Student: A serine, the one that gives SGNH hydrolases their first letter, sits in a loop at this site. The target is a bacterial SGNH hydrolase-type esterase domain-containing protein, and the design is a 70-residue minibinder.

Target: MPTRSASYLIDRRKILAAMALTLPLPLRSQTFTADEATLPHVVLLGDSVFDNAAYVTGGPDVVQQLRTMLSEGSQATLLAVDGHVISDVPRQLSRLPGNATHLVVSVGGNDALRASGVIERPTRSVAEALHLLAEVQERFQTAYTAMLDAVQAAARPTALCTIYDPRYPDSQRRRLIKTALALLNDVITREAFTRRLSLVDLRLLCNEDADFANPIEPSMQGGQKIAQAIAAFLYARSELQGTRVFAR

Starting binder: MSVDFYSDAFIDQAFGPRPGQFWRKILYIFTDDELRKLAAKLTPEQKARLLRIFANDRPYLERVRKAIAS

Predicted structure:
């Protein structure tokens, strides 16, 4: 088993030392043939944001919707599992098909649900409440960064999804959870930016109650919006450096 | 338009092809008060189905029994 550091550094150095910096411009132009528009094989990692079949009775799930948006011969593989947490994603990666071209990760909502009891803890001050939330954020960050190290070892173009705002029936719960989730989403967005990974901002895509089949799972309408954003990520040109954000 | 998570349409989806998986999420997400409100809209047949779904899952069974008993 190769070490994560050595394998990753070698592949990144090859990419960073890309012939674009050492080759004449005319020769570089000749290497962008039709082969670079190859057939995508996107792999969906994470949880029930992608594995939502059980919640969309009689209609297409996210993967089926995505497949209708792919060019002929392209593939989508679902490795995400309903109920999975951040620490499950490395095991999902062990099943990565060899011809995978792109990864999309949507995970952390179940981690947040498991930690959500923190909002009901009595505290004597705002500072104490913020301290408790910071501990939750730090544990989330530790898990999320370890997961991302494993994801990046696969050396594929990757997009990360934020955690969308749940549609709890109670408006006070919605408000409290939305506020707390901003702290976890800050981890996700900063990691995407620092690692130069693309970002799918589910908070802006799934922004209506009708986008949800229950308070935390996408409906067919929400799934369509998610699939459209993934397709946009797949067909975006790769000439630009840095994080691309898919939010509409 | 907002989705009514206490509607007949929502309940029909919850009892779709994978009701155990759907109802586990409802039990995880809903407060006891919200669950009681939802349970009040179930028919006696649906209540019996729900008890059968969780017959071998003691924590969920107890929560369902509590919600139905109100």
């Amino acid at each position: 088993m190769p070490t994560r550091s050595a394998s990753y550094l070698i592949d990144r150095r090859k990419i960073l030392a890309a012939m674009a910096l050492t080759l004449p411009l005319p020769l570089r132009s000749q290497t962008f043939t039709a082969d670079e528009a190859t057939l995508p094989h996107v792999v969906l990692l994470g949880d029930s944001v992608f594995d939502n079949a059980a919640y969309v009775t009689g209609g297409p799930d996210v993967v089926q919707q995505l497949r209708t948006m792919l060019s002929e011969g392209s593939q989508a593989t679902l490795l995400a599992v309903d109920g999975h947490v951040i620490s499950d994603v490395p095991r999902q990666l062990s099943r990565l098909p060899g011809n995978a071209t792109h990864l999309v990760v949507s995970v952390g909502g179940n981690d947040a649900l498991r930690a959500s009891g923190v909002i009901e803890r009595p505290t004597r001050s705002v500072a104490e409440a913020l301290h408790l939330l910071a501990e939750v954020q730090e544990r989330f960050q530790t898990a999320y960064t370890a997961m991302l190290d494993a994801v990046q070892a696969a050396a594929r173009p990757t997009a990360l999804c934020t955690i969308y705002d749940p549609r709890y029936p109670d408006s006070q719960r919605r408000r409290l959870i939305k506020t707390a989730l901003a702290l976890l989403n800050d981890v996700i967005t900063r990691e995407a930016f620092t690692r130069r990974l693309s970002l799918v901002d589910l908070r802006l895509l799934c922004n209506e109650d009708a986008d949800f089949a229950n308070p935390i799972e996408p409906s067919m309408q929400g799934g369509q919006k998610i699939a459209q954003a993934i397709a946009a990520f797949l067909y975006a040109r790769s000439e630009l450096q840095g994080t691309r954000v898919f939010a509409r | 338009m907002s989705v009514d998570f206490y509607s007949d349409a929502f309940i029909d989806q919850a009892f779709g092809p994978r009701p155990g998986q759907f109802w586990r999420k409802i039990l995880y997400i809903f407060t006891d008060d919200e669950l009681r409100k939802l349970a009040a809209k179930l028919t006696p047949e649906q209540k019996a189905r729900l008890l059968r779904i969780f017959a071998n899952d003691r924590p969920y069974l107890e929560r369902v029994r509590k919600a139905i008993a109100s």

Tutor: Every structure and binding outcome here is computed by a model rather than measured. Each mutant is compared with the parent, the best design so far.

Student: Binder Lys25, in helix 2, forms salt bridges with target Asp82 and Glu217 and rests against Tyr55. Does phenylalanine in place of Lys25 push affinity up or down?

Tutor: Far down, in the prediction, with no reliable bound arrangement. A neutral ring probably leaves both acids without their partner.

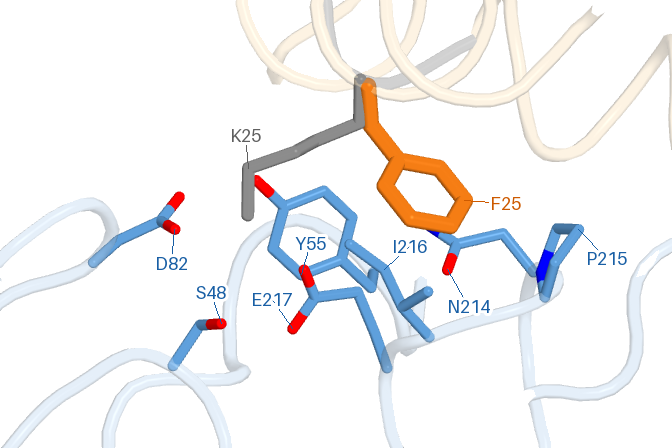
Phenylalanine in place of Lys25, overlaid on the parent's pose near target Asp82 and Glu217, with the old side chain gray, the new orange and target residues blue. In every panel, a dashed line is a polar contact in that particular model; a bond that most other predictions lack is treated as absent in the text.

Student: Binder Ser2 grazes target Asp209, Phe10 meets target Asn214, and Ile29 nestles against target Tyr168, Pro215 and Ile216. Do tyrosine in place of Ser2, asparagine in place of Phe10 and methionine in place of Ile29 damage binding?

Tutor: They do; predicted binding suffers badly. No dependable complex emerges, so contacts cannot say which swap is responsible.

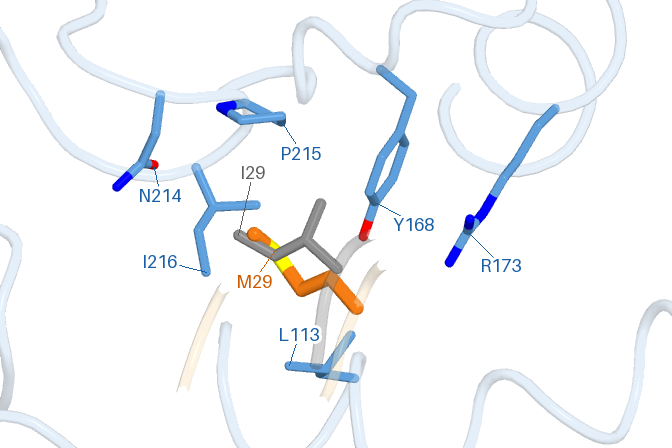
Methionine in place of Ile29, near target Tyr168, Pro215 and Ile216.

Student: Binder Phe22 leans on target Tyr55, and Tyr28 on target Leu113. Could isoleucine in place of each, with asparagine in place of Ile29, cost some grip?

Tutor: Yes, the modelled grip loosens greatly, and placement becomes uncertain. Together the swaps may strip too much hydrophobic surface from helix 2.

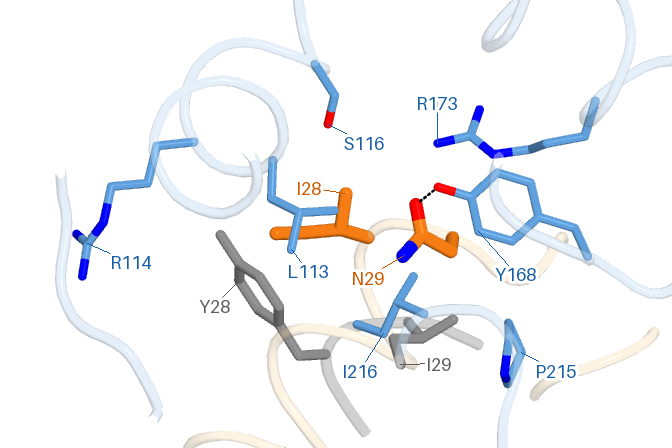
Asparagine in place of Ile29 and isoleucine in place of Tyr28, near target Leu113 and Tyr168.

Student: Binder Gln21 hydrogen-bonds to target Asp82. Binder Thr31 touches target Arg173, while Glu34 pairs with that arginine and contacts target Pro169 and Asp170. Are tryptophan in place of Gln21, aspartate in place of Thr31 and tyrosine in place of Glu34 likely to make the binder stickier?

Tutor: No, it is predicted to be far less sticky, without a settled position. Added bulk or lost polar bonds could contribute.

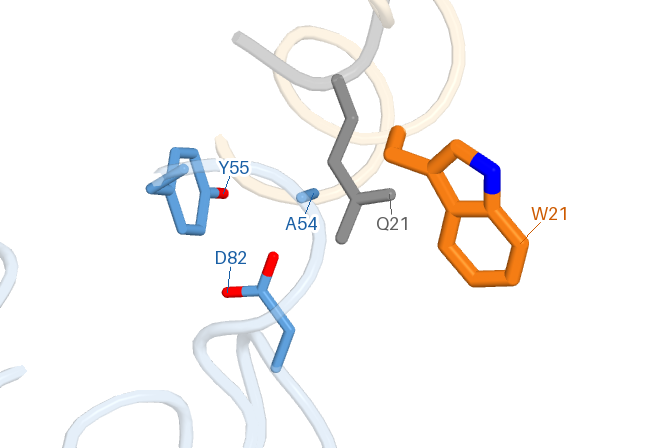
Tryptophan in place of Gln21, near target Ala54, Tyr55 and Asp82.

Student: Evaluate isoleucine in place of Gln21, histidine in place of Lys25 and methionine in place of Tyr28. The old residues' target partners include Asp82, Glu217 and Leu113.

Tutor: Computed affinity decreases sharply, with no trustworthy pose. Mostly neutral histidine probably cannot replace lysine's salt bridges, though the other swaps may share the blame.

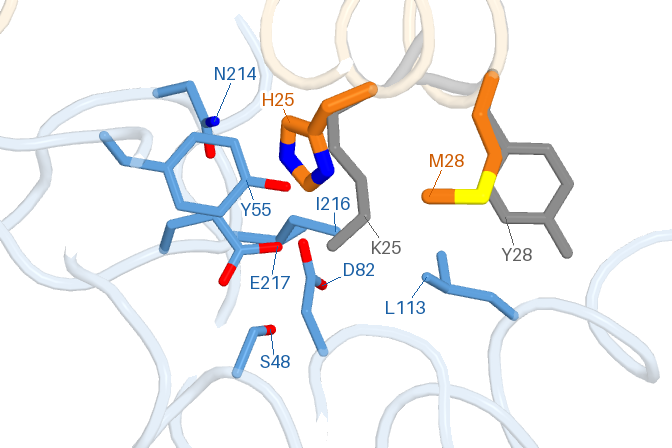
Histidine in place of Lys25 and methionine in place of Tyr28, overlaid on the parent's pose near target Asp82, Leu113 and Glu217.

Student: Which way does valine in place of Phe10, the helix 1 ring against target Asn214, push affinity?

Tutor: Up, by a large predicted margin, and this mutant becomes the parent. Val10 only brushes target Ala213, but binder Gln13 now meets target Tyr55 and hydrogen-bonds to Asn214 and the Ala213 backbone. Some contacts go, including binder Gln21's hydrogen bond. The smaller side chain may let helix 1 settle more favorably.

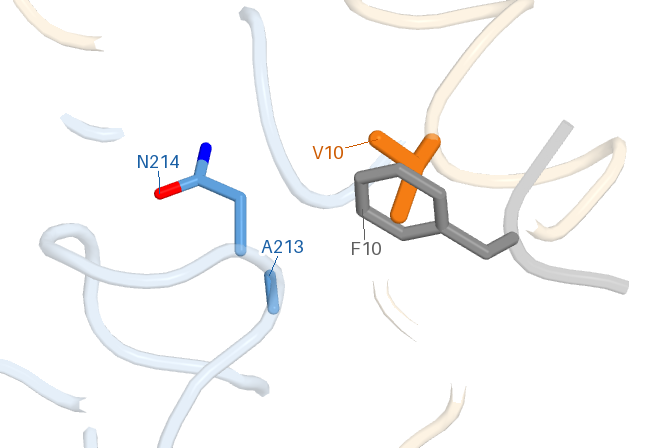
Valine in place of Phe10, near target Ala213 and Asn214.

Student: Binder Val3 now touches target Asp209, Gln21 rests on target Asp82, and Tyr60 has no lasting contact. Assess whether leucine in place of Val3, valine in place of Gln21 and arginine in place of Tyr60 damage binding.

Tutor: They don't; predicted binding improves, and all three carry forward. Leu3 reaches target Phe212 and Asn214 and makes a backbone hydrogen bond to Asp209. Val21 stays against target Asp82, and Arg60 finds no steady partner. Leucine's reach is a plausible reason, but no mutant isolates it.

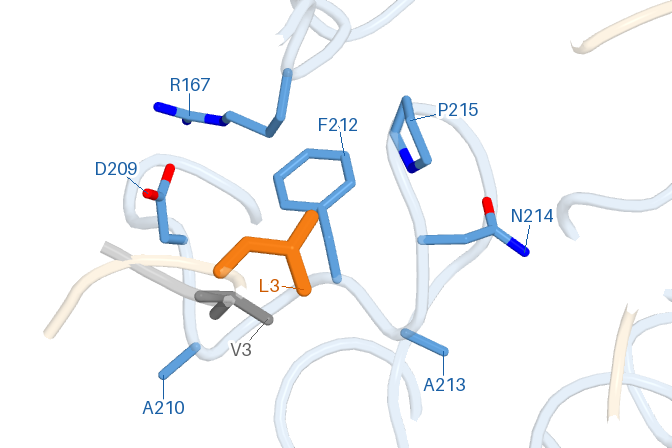
Leucine in place of Val3, near target Asp209, Phe212 and Asn214.

Student: Binder Ser2 skims target Asp209, Phe5 covers target Arg167, Tyr168, Pro169 and Pro215, and Ile29 meets target Leu113, Tyr168, Pro215 and Ile216. Could lysine in place of Ser2, alanine in place of Phe5 and valine in place of Ile29 cost some grip?

Tutor: No, the modelled grip tightens, giving a new parent. Lys2 remains marginal, and Ala5 keeps only target Pro215. Val29 retains target Tyr168, Pro215 and its backbone hydrogen bond to Arg173. Binder Val10 gains target Asn214, and binder Ile26 gains target Ile216, so the trimming may allow closer seating.

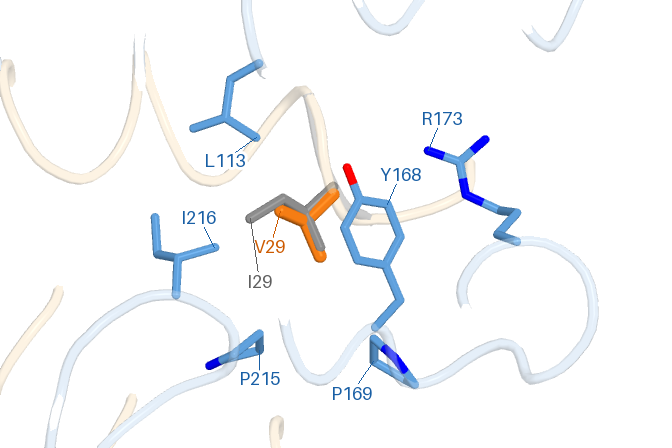
Valine in place of Ile29, near target Tyr168, Arg173 and Pro215.

Student: Binder Gln13 bonds to target Ala213 and Asn214, Pro17 touches target Ala54, and Phe30 lies on target Pro169. Are histidine in place of Gln13, methionine in place of Pro17 and leucine in place of Phe30 likely to add stickiness?

Tutor: No, less stickiness is expected. His13 bonds to target Asn214 and the Tyr55 backbone but loses the Ala213 bond. Met17 keeps target Ala54, Leu30 scarcely reaches target Pro169, and binder Leu3 leaves target Asp209. The losses apparently outweigh the new contacts.

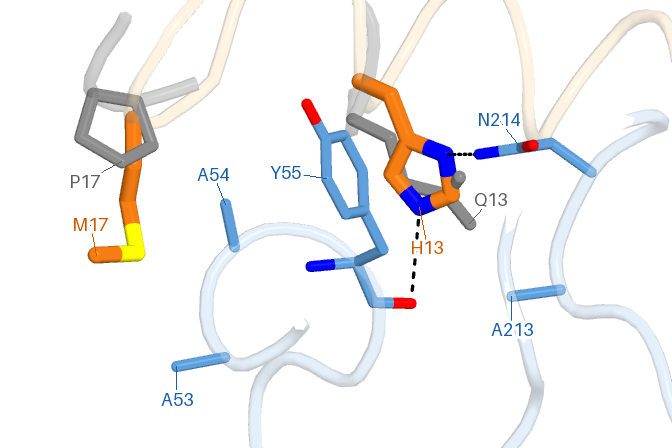
Histidine in place of Gln13 and methionine in place of Pro17, near target Ala54, Tyr55 and Asn214.

Student: Binder Ile26 sits against target Pro215 and Ile216, Tyr28 against target Leu113 and Arg114, and Phe30 against target Pro169. Evaluate proline in place of Ile26, glutamate in place of Tyr28 and lysine in place of Phe30.

Tutor: Predicted affinity falls steeply, leaving no credible complex. Proline may distort helix 2, while charges probably suit these largely nonpolar contacts poorly.

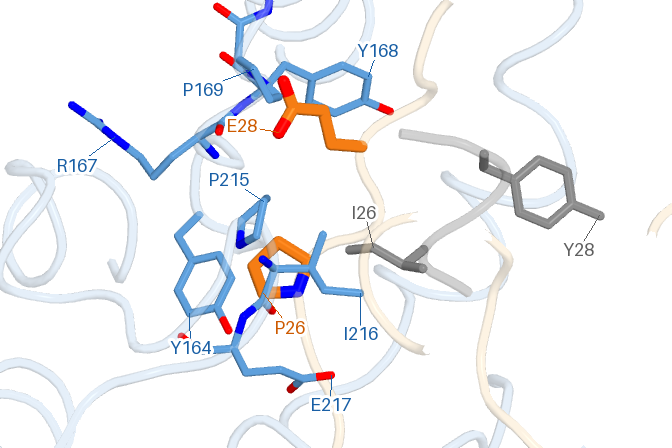
Glutamate in place of Tyr28 and proline in place of Ile26, overlaid on the parent's pose near target Tyr168, Pro215 and Ile216.

Student: Binder Met1 grazes target Asp209 and Ala210, Arg18 grazes target Asp51, and Phe22 presses on target Tyr55 and Asn214. Do alanine in place of Met1, asparagine in place of Arg18 and methionine in place of Phe22 push affinity up or down?

Tutor: Down, and far, the model predicts. Ala1 has no steady contact, Asn18 brushes target Ala54 and Asp82, and Met22 keeps the ring's partners. Binder Leu3 loses target Arg167 and Asp209. That or the missing ring may matter, but the contacts hardly explain so large a drop.

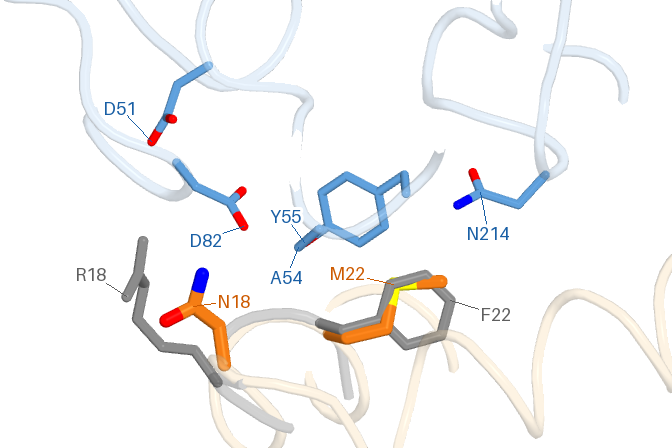
Methionine in place of Phe22 and asparagine in place of Arg18, near target Asp51, Tyr55 and Asn214.

Student: Binder Lys25 now hydrogen-bonds to target Ser48 besides bridging Asp82 and Glu217. Does glutamate in place of Lys25 damage binding?

Tutor: It does; computed binding suffers severely, and the binder cannot be placed reliably. The target's acids probably repel the new negative charge.

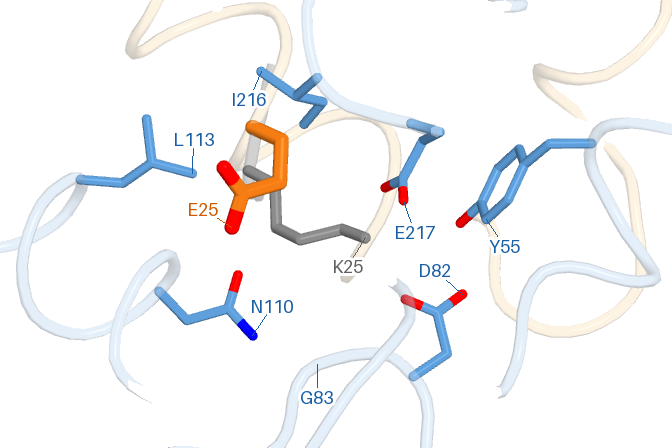
Glutamate in place of Lys25, overlaid on the parent's pose near target Asp82 and Glu217.

Student: Could aspartate in place of Phe22, the ring against target Tyr55 and Asn214, cost some grip?

Tutor: Yes, the predicted grip loosens drastically, with no convincing pose. Aspartate likely sacrifices aromatic packing and brings a like charge near target Asp82.

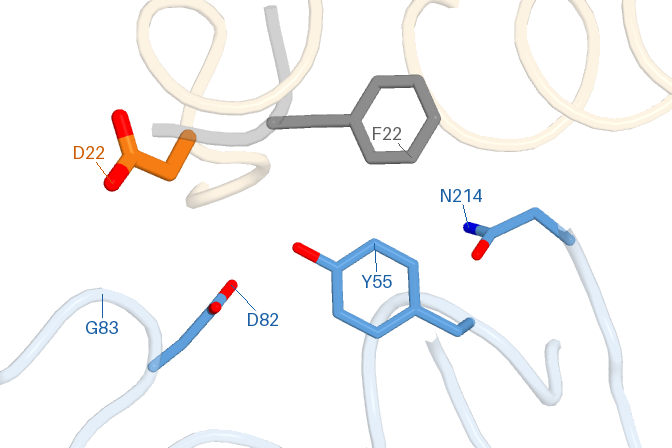
Aspartate in place of Phe22, near target Tyr55, Asp82 and Asn214.

Student: Binder Val21 touches target Asp82, Ile26 touches target Pro215 and Ile216, and Glu34 meets target Pro169 and bonds to the Asp170 backbone. Are leucine in place of Val21, methionine in place of Ile26 and aspartate in place of Glu34 likely to make it stickier?

Tutor: No, less sticky by prediction. Leu21 adds target Gly83 and Met26 keeps the same partners, but Asp34 loses the backbone bond, and binder Lys25 loses target Ser48. Those missing hydrogen bonds may explain the decline.

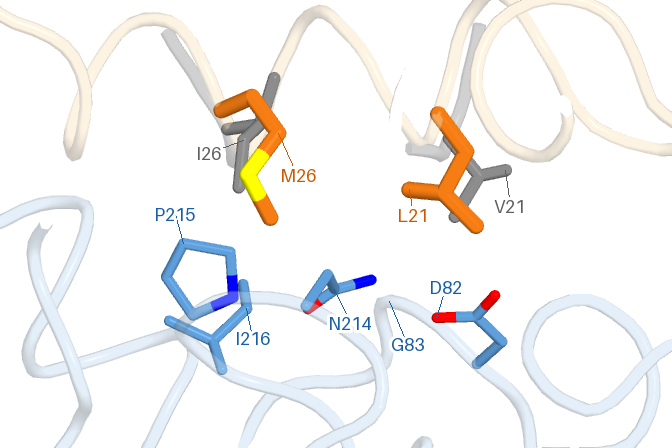
Methionine in place of Ile26 and leucine in place of Val21, near target Asp82, Pro215 and Ile216.

Student: Binder Met1 skims target Asp209 and Ala210, Pro17 meets target Ala54, and Lys25 holds target Ser48, Asp82 and Glu217. Evaluate serine in place of Met1, glycine in place of Pro17 and arginine in place of Lys25.

Tutor: Modelled affinity decreases greatly, and no clear pose survives. Arginine may fit poorly despite its charge, or glycine may slacken the loop; this mutant cannot separate them.

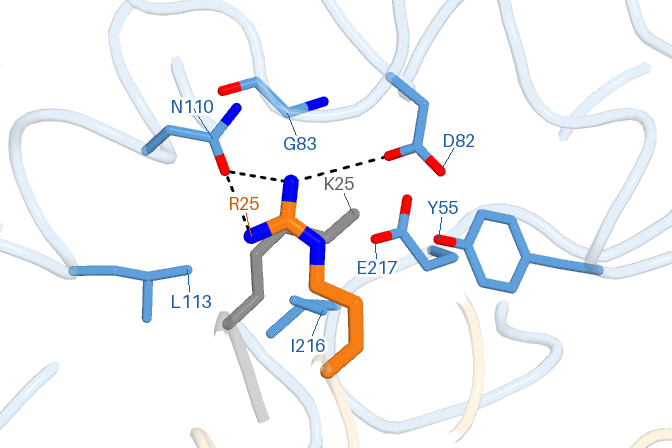
Arginine in place of Lys25, near target Asp82 and Glu217.

Student: Which design comes out best overall?

Tutor: The one with lysine in place of Ser2, leucine in place of Val3, alanine in place of Phe5, arginine in place of Tyr60, and valine in place of Phe10, Gln21 and Ile29. It is predicted to bind far better than the start, with a confidently modelled interface.

Final binder: MKLDAYSDAVIDQAFGPRPGVFWRKILYVFTDDELRKLAAKLTPEQKARLLRIFANDRPRLERVRKAIAS

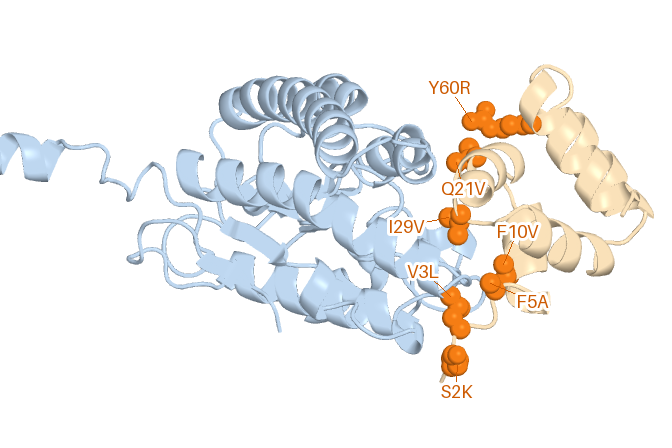
The final complex, with the target pale blue, the binder pale orange and side chains differing from the start as orange spheres.

Student: What does this target want from a binder?

Tutor: The predictions favor lysine at binder position 25, facing target Ser48, Asp82 and Glu217, and an aromatic ring at binder position 22 against target Tyr55. Nearby, binder Ile26, Tyr28, Val29 and Phe30 supply hydrophobic cover for target Leu113, Tyr168, Pro169, Pro215 and Ile216. Binder Gln13 and Glu34 provide hydrogen bonds to the target's backbone.

On the binder, the predictions also favor compact valine over phenylalanine at position 10, while Leu3, Ala5 and Val29 have support only in combinations. They argue against removing or reversing the charge at 25, putting an acid at 22 and, less certainly, introducing proline or polar residues along the hydrophobic face of helix 2.